# Nanobody mutations at the interface with archaeal ribosomal protein L30e

The target is archaeal 50S ribosomal protein L30e: MDEARALKVAVDTGKVIFGIRRTKMAANEKKARLLVVASNCPDVELKSFRGVKVHAFRGTNAELGAACGVPFSVSALAVLDPGESNILSL

The starting nanobody is: EVQLVESGGGLVQPGGSLRLSCTTSTSIDYINLRGWYRQAPGKQRELVASITDDGTTNYADSMKGRFTISRDNARNTVFLEMNNLTTEDTAVYYCNAIVQLDYRRLYHYWGQGTQVTVSS

Every structure and binding outcome described here comes from computation rather than experiment.

## CDR1 and the target's R21–M25 helical segment

With D29Y+Y30K+I98L, predicted binding drops sharply from that of the starting design, which serves as the initial reference. Binder Y29 still lies against target R21 but gives up the aspartate's salt bridge to it and its contact with target M25. K30 loses the tyrosine's packing against target R22, while L98 in CDR3 keeps target F72 and adds P71. Removing an acid and adding a base beside two arginines is a plausible cause, although no mutation is isolated and CDR2 also loses hydrogen bonds.

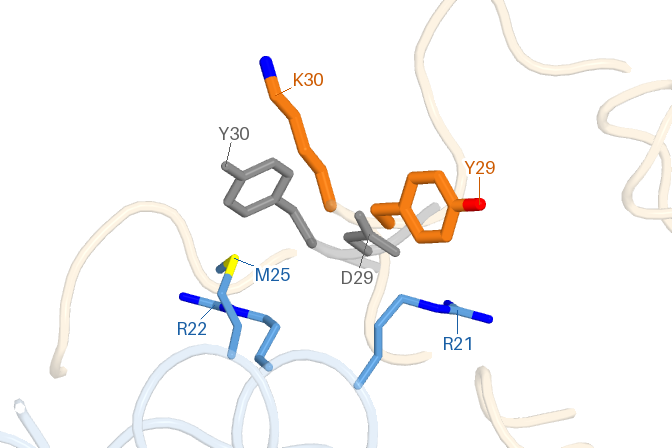
D29Y and Y30K are shown near target R21, R22 and M25, with old side chains gray, new ones orange and target residues blue. The close-ups each come from a single predicted structure, whose polar contacts are dashed; the text follows the consensus of the predictions, so the two can differ.

## CDR2 and neighboring loops around target F18, I20 and S73

Predicted affinity increases following T52A, and this candidate becomes the reference. The threonine hydrogen bonds to target S73, which the alanine only grazes, and binder D53 gains contact with target G19. A smaller side chain may let CDR2 settle more comfortably.

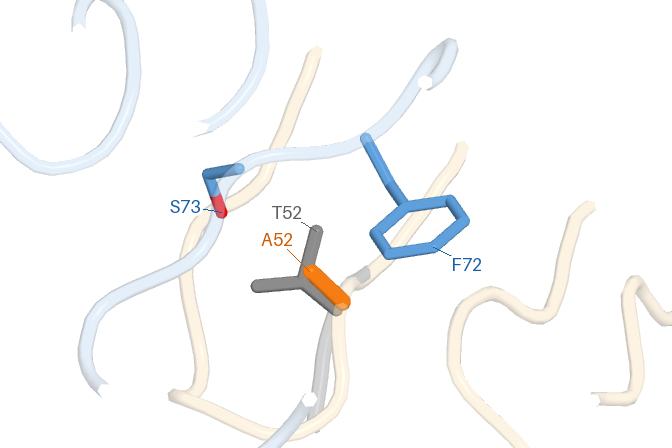
T52A is shown beside target F72 and S73.

The computed effect of D53F on binding is a large reduction. The aspartate rests on target G19 and hydrogen bonds to the I20 backbone, whereas phenylalanine finds no lasting partner. Binder N32 also loses its bond to the target F18 backbone, and binder D54 its packing against target S75, suggesting that the ring disturbs both loops.

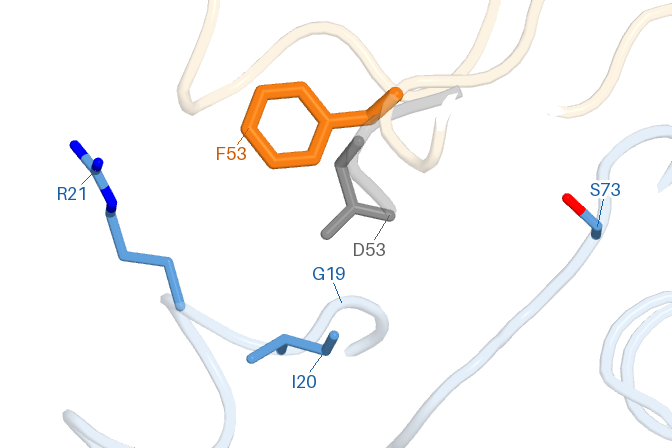
D53F is shown with target G19, I20, R21 and S73.

Carrying L33Y+A52S+Y103G, the modelled complex appears about as stable as the reference, which is retained. Y33 covers target F72 as the leucine does, and S52 restores hydrogen bonding to target S73. G103 exchanges the tyrosine's packing against target K15, I17 and L80 for a main-chain bond with target V16. Gains and losses may cancel.

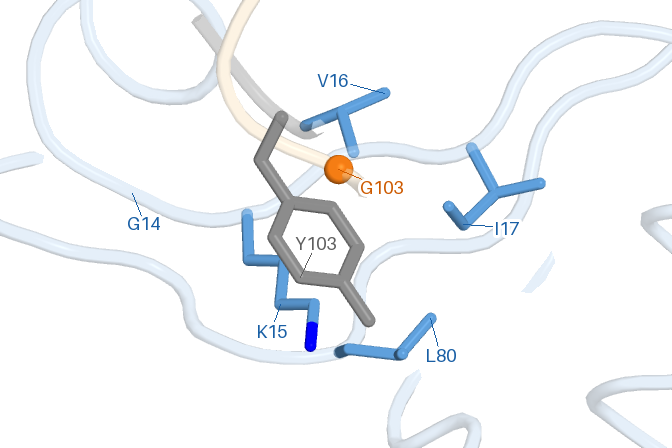
Y103G is shown with target G14 through I17 and L80.

Against the reference, D29E+N32A+D53G is predicted to bind more weakly. E29 moves the salt bridge from target R21 to R22. A32 keeps target F72 but loses the bond to the F18 backbone, and G53 releases target G19 and I20. The missing backbone bonds offer a likely explanation, though the mutations' shares cannot be separated.

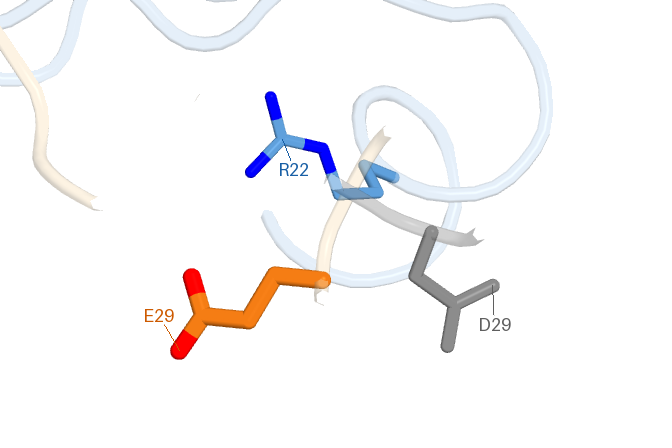
D29E is shown near target R22, with the old binder superimposed on the new pose.

## CDR3 at target V16 and F18

With Q100F, predicted binding stays roughly level, and the reference keeps its glutamine. Phenylalanine preserves packing against target F18 but lacks the hydrogen bonds to target V16, F18 and R22. Burying an aromatic ring may offset those losses.

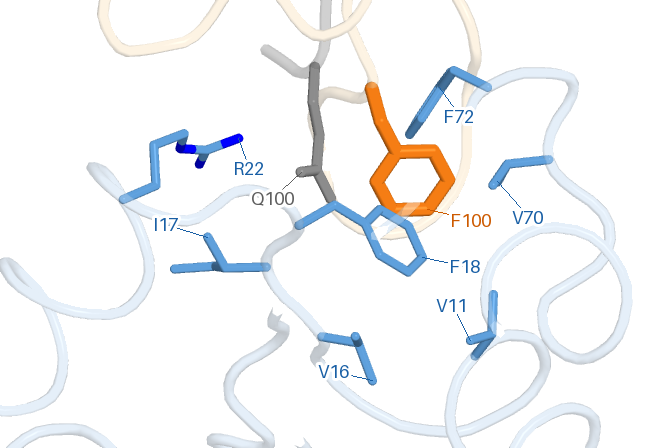
Q100F is shown among target residues including V16, F18, R22 and F72.

## Side chains of CDR2 and CDR1

Predicted affinity decreases following D53M. Methionine maintains contact with target G19 but not the bond to the I20 backbone, and binder N32 again loses its bond to target F18. Nonpolar contact seems a poor substitute for the aspartate's hydrogen bond.

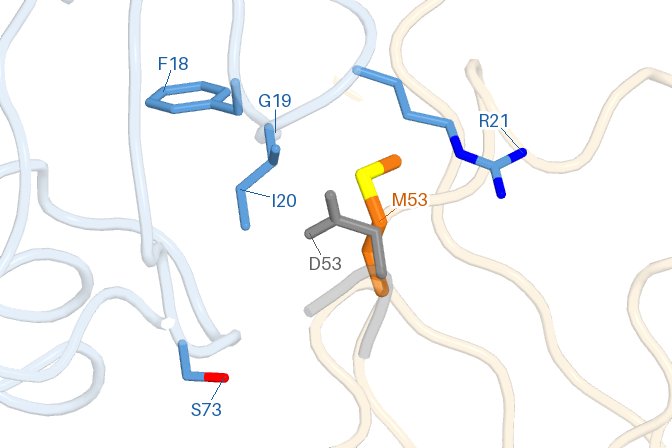
D53M is shown with target F18 through R21 and S73.

The modelled effect of D54E, judged against the reference, is a reduction in binding. Glutamate still hydrogen bonds to target N61 and S73 but no longer to S75, and binder D53 comes away from target G19 and I20. Since the charge is unchanged, the extra methylene probably misaligns this polar network.

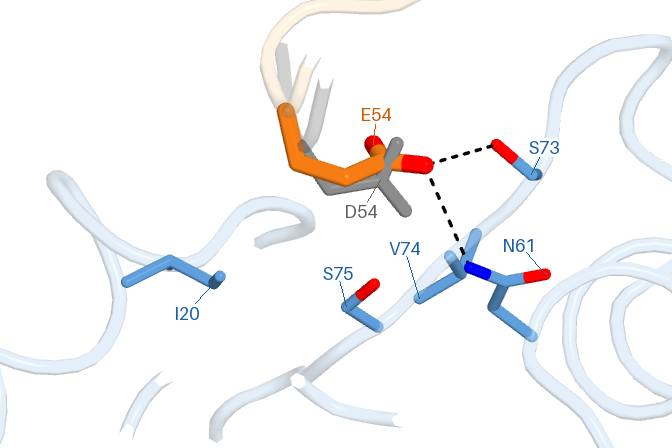
D54E is shown with target I20, N61 and S73 through S75.

The complex carrying Y30F is computed to be about as stable as the reference, and the mutation is not kept. Either ring lies against target R22, so the hydroxyl seems dispensable in this pose.

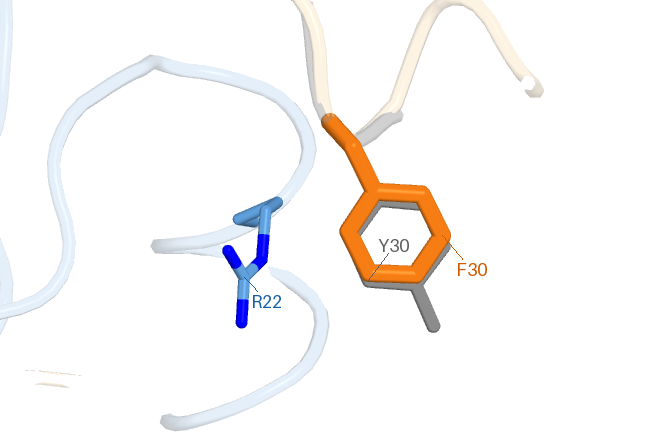
Y30F is shown beside target R22.

Compared with the reference, D53V is a weaker predicted binder. Valine holds neither target G19 nor I20, and binder N32 and D54 lose the same contacts as with D53F. Even a compact hydrophobic residue falls short, which points to the aspartate's polarity as well as its size.

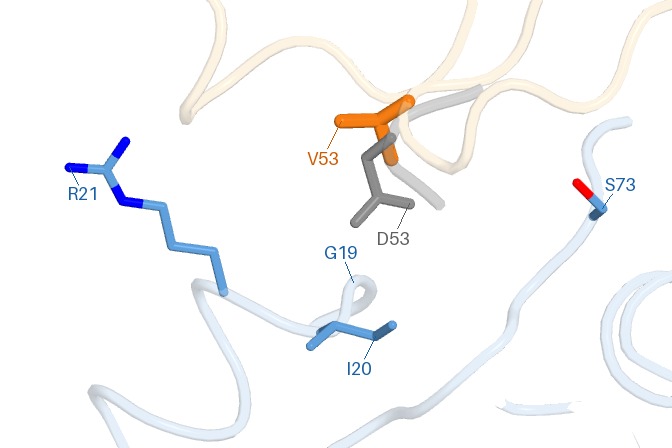
D53V is shown with target G19, I20, R21 and S73.

With A52E, expected binding goes down. Glutamate engages target S73 far more than alanine does, bonding to both its backbone and its side chain. However, binder D54 loses its bond to that serine, and binder T56 its bond to target N61. A long residue here may displace its neighbors, consistent with the preference for alanine over threonine.

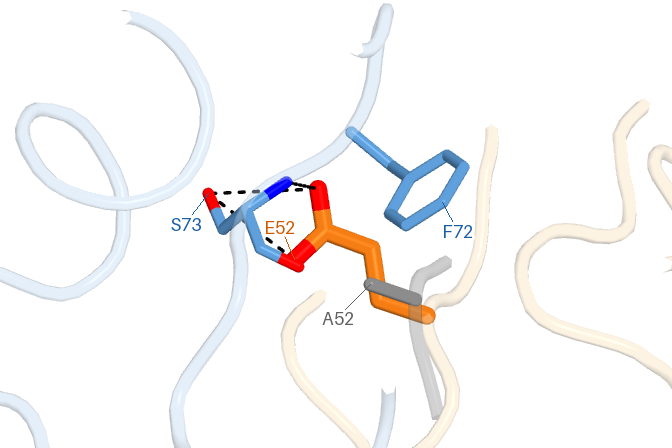
A52E is shown beside target F72 and S73.

Predicted affinity is essentially maintained following I28T, and the reference is unchanged. Threonine drops the isoleucine's contact with target R21, and binder D53 slips off target G19. Neither contact appears to contribute much.

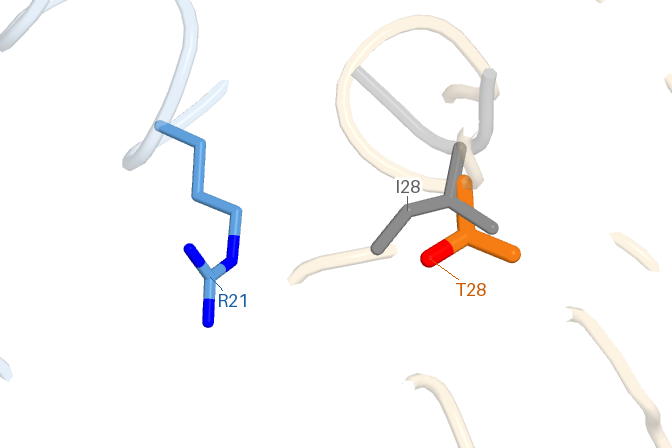
I28T is shown near target R21.

## CDR3 and its adjoining loops

The predicted effect of N32L+Q100D+Y103N is a large reduction in binding. L32 touches target F18 and F72 but loses the asparagine's bond to the F18 backbone. D100 trades bonds to the target V16 and F18 backbone for a salt bridge with R22. N103 also bonds to target R22, keeping I17 but leaving K15 and L80, while binder Y30 loses its hold on that arginine. The new polar contacts apparently cannot replace those lost along the target strand.

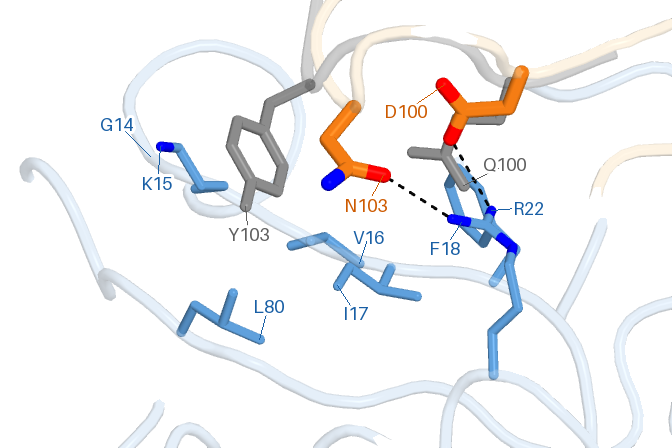
Y103N and Q100D are shown with target G14 through F18, R22 and L80.

Carrying R105T, the modelled complex appears more stable, and this candidate becomes the reference. Neither side chain makes sustained contact with the target. Nearby, binder Y103 gains target V16 and loses L80, and binder R104 gains a bond to the target V11 backbone. The benefit is probably indirect, through a shift in CDR3.

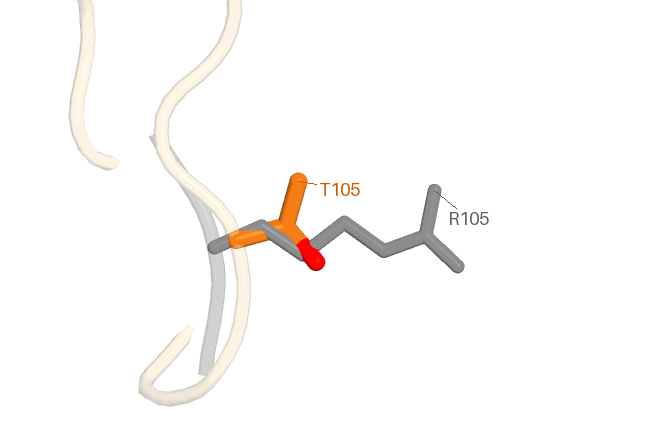
R105T is shown with no target residue close enough to draw.

Against the new reference, L33K+D54E+Q100M is predicted to be far weaker. The candidate cannot be placed reliably on the target, so its contacts offer no explanation. In the reference, binder L33 lies against target F72, while binder D54 and Q100 supply hydrogen bonds. D54E is unfavorable alone, and a charge beside the target's F72 ring may add to the cost.

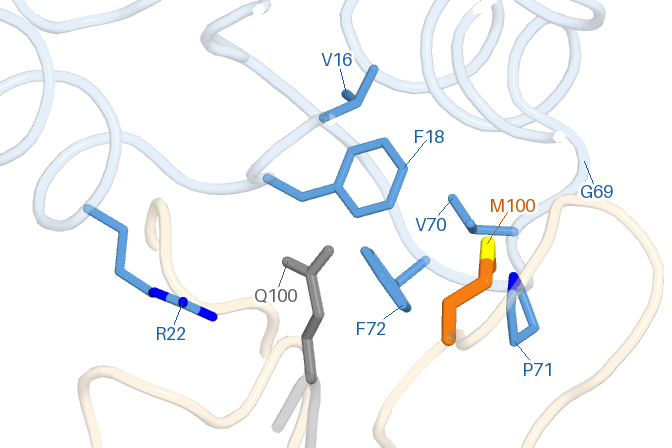
Q100M is superimposed on the earlier design's pose, near target residues including V16, F18, R22 and F72.

Predicted affinity increases following R34V+Y107K+H108D, and these mutations are carried forward. None of these positions touches the target consistently, before or after. Binder Y30 gains packing against target R21 and hydrogen bonds to R21 and R22, while binder Q100 loses a bond to R22. Altered loop support or a lower positive charge might help, but no single mutation can be credited.

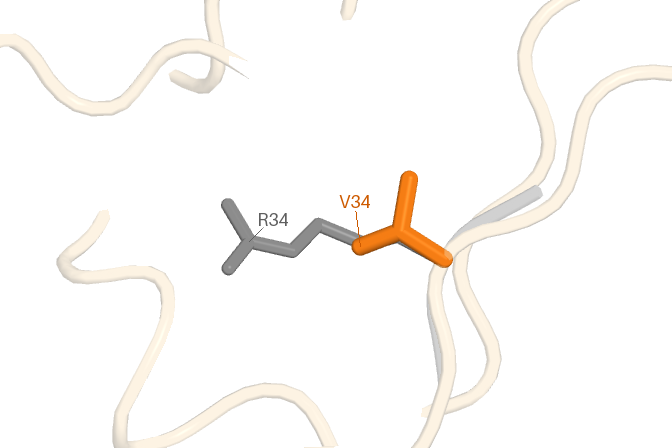
R34V is shown with no target residue close enough to draw.

## Interface preferences of L30e

The best design carries R34V+T52A+R105T+Y107K+H108D, has a confidently modelled interface and is predicted to bind far better than the start: EVQLVESGGGLVQPGGSLRLSCTTSTSIDYINLVGWYRQAPGKQRELVASIADDGTTNYADSMKGRFTISRDNARNTVFLEMNNLTTEDTAVYYCNAIVQLDYRTLKDYWGQGTQVTVSS

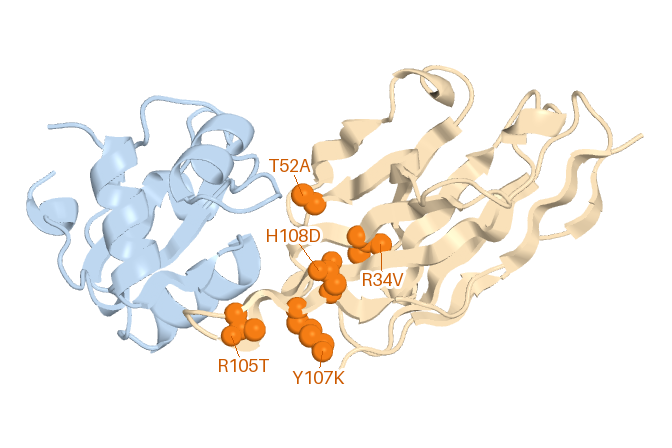
The final complex is shown with the target pale blue, the binder pale orange and side chains that differ from the start as orange spheres.

The predictions favor short polar side chains at the binder's hydrogen-bonding positions: D53 for the target I20 backbone, D54 for target N61, S73 and S75, and probably N32 for the target F18 backbone. Beside these, binder position 52 does best small. Hydrophobic binder L33, I98 and L106 surround target F72, while an acid at binder position 29 and an aromatic ring at 30 appear to suit target R21 and R22. Binder Q100 and Y103 line the target's K15–F18 strand and tolerate some substitution.

The predictions disfavor hydrophobic replacements for binder D53, glutamate at 52 or 54 and, less certainly, lysine at 30 or 33. The computed gains come from positions with little or no direct contact in the final design, which favors preserving the polar anchors and adjusting the residues around them.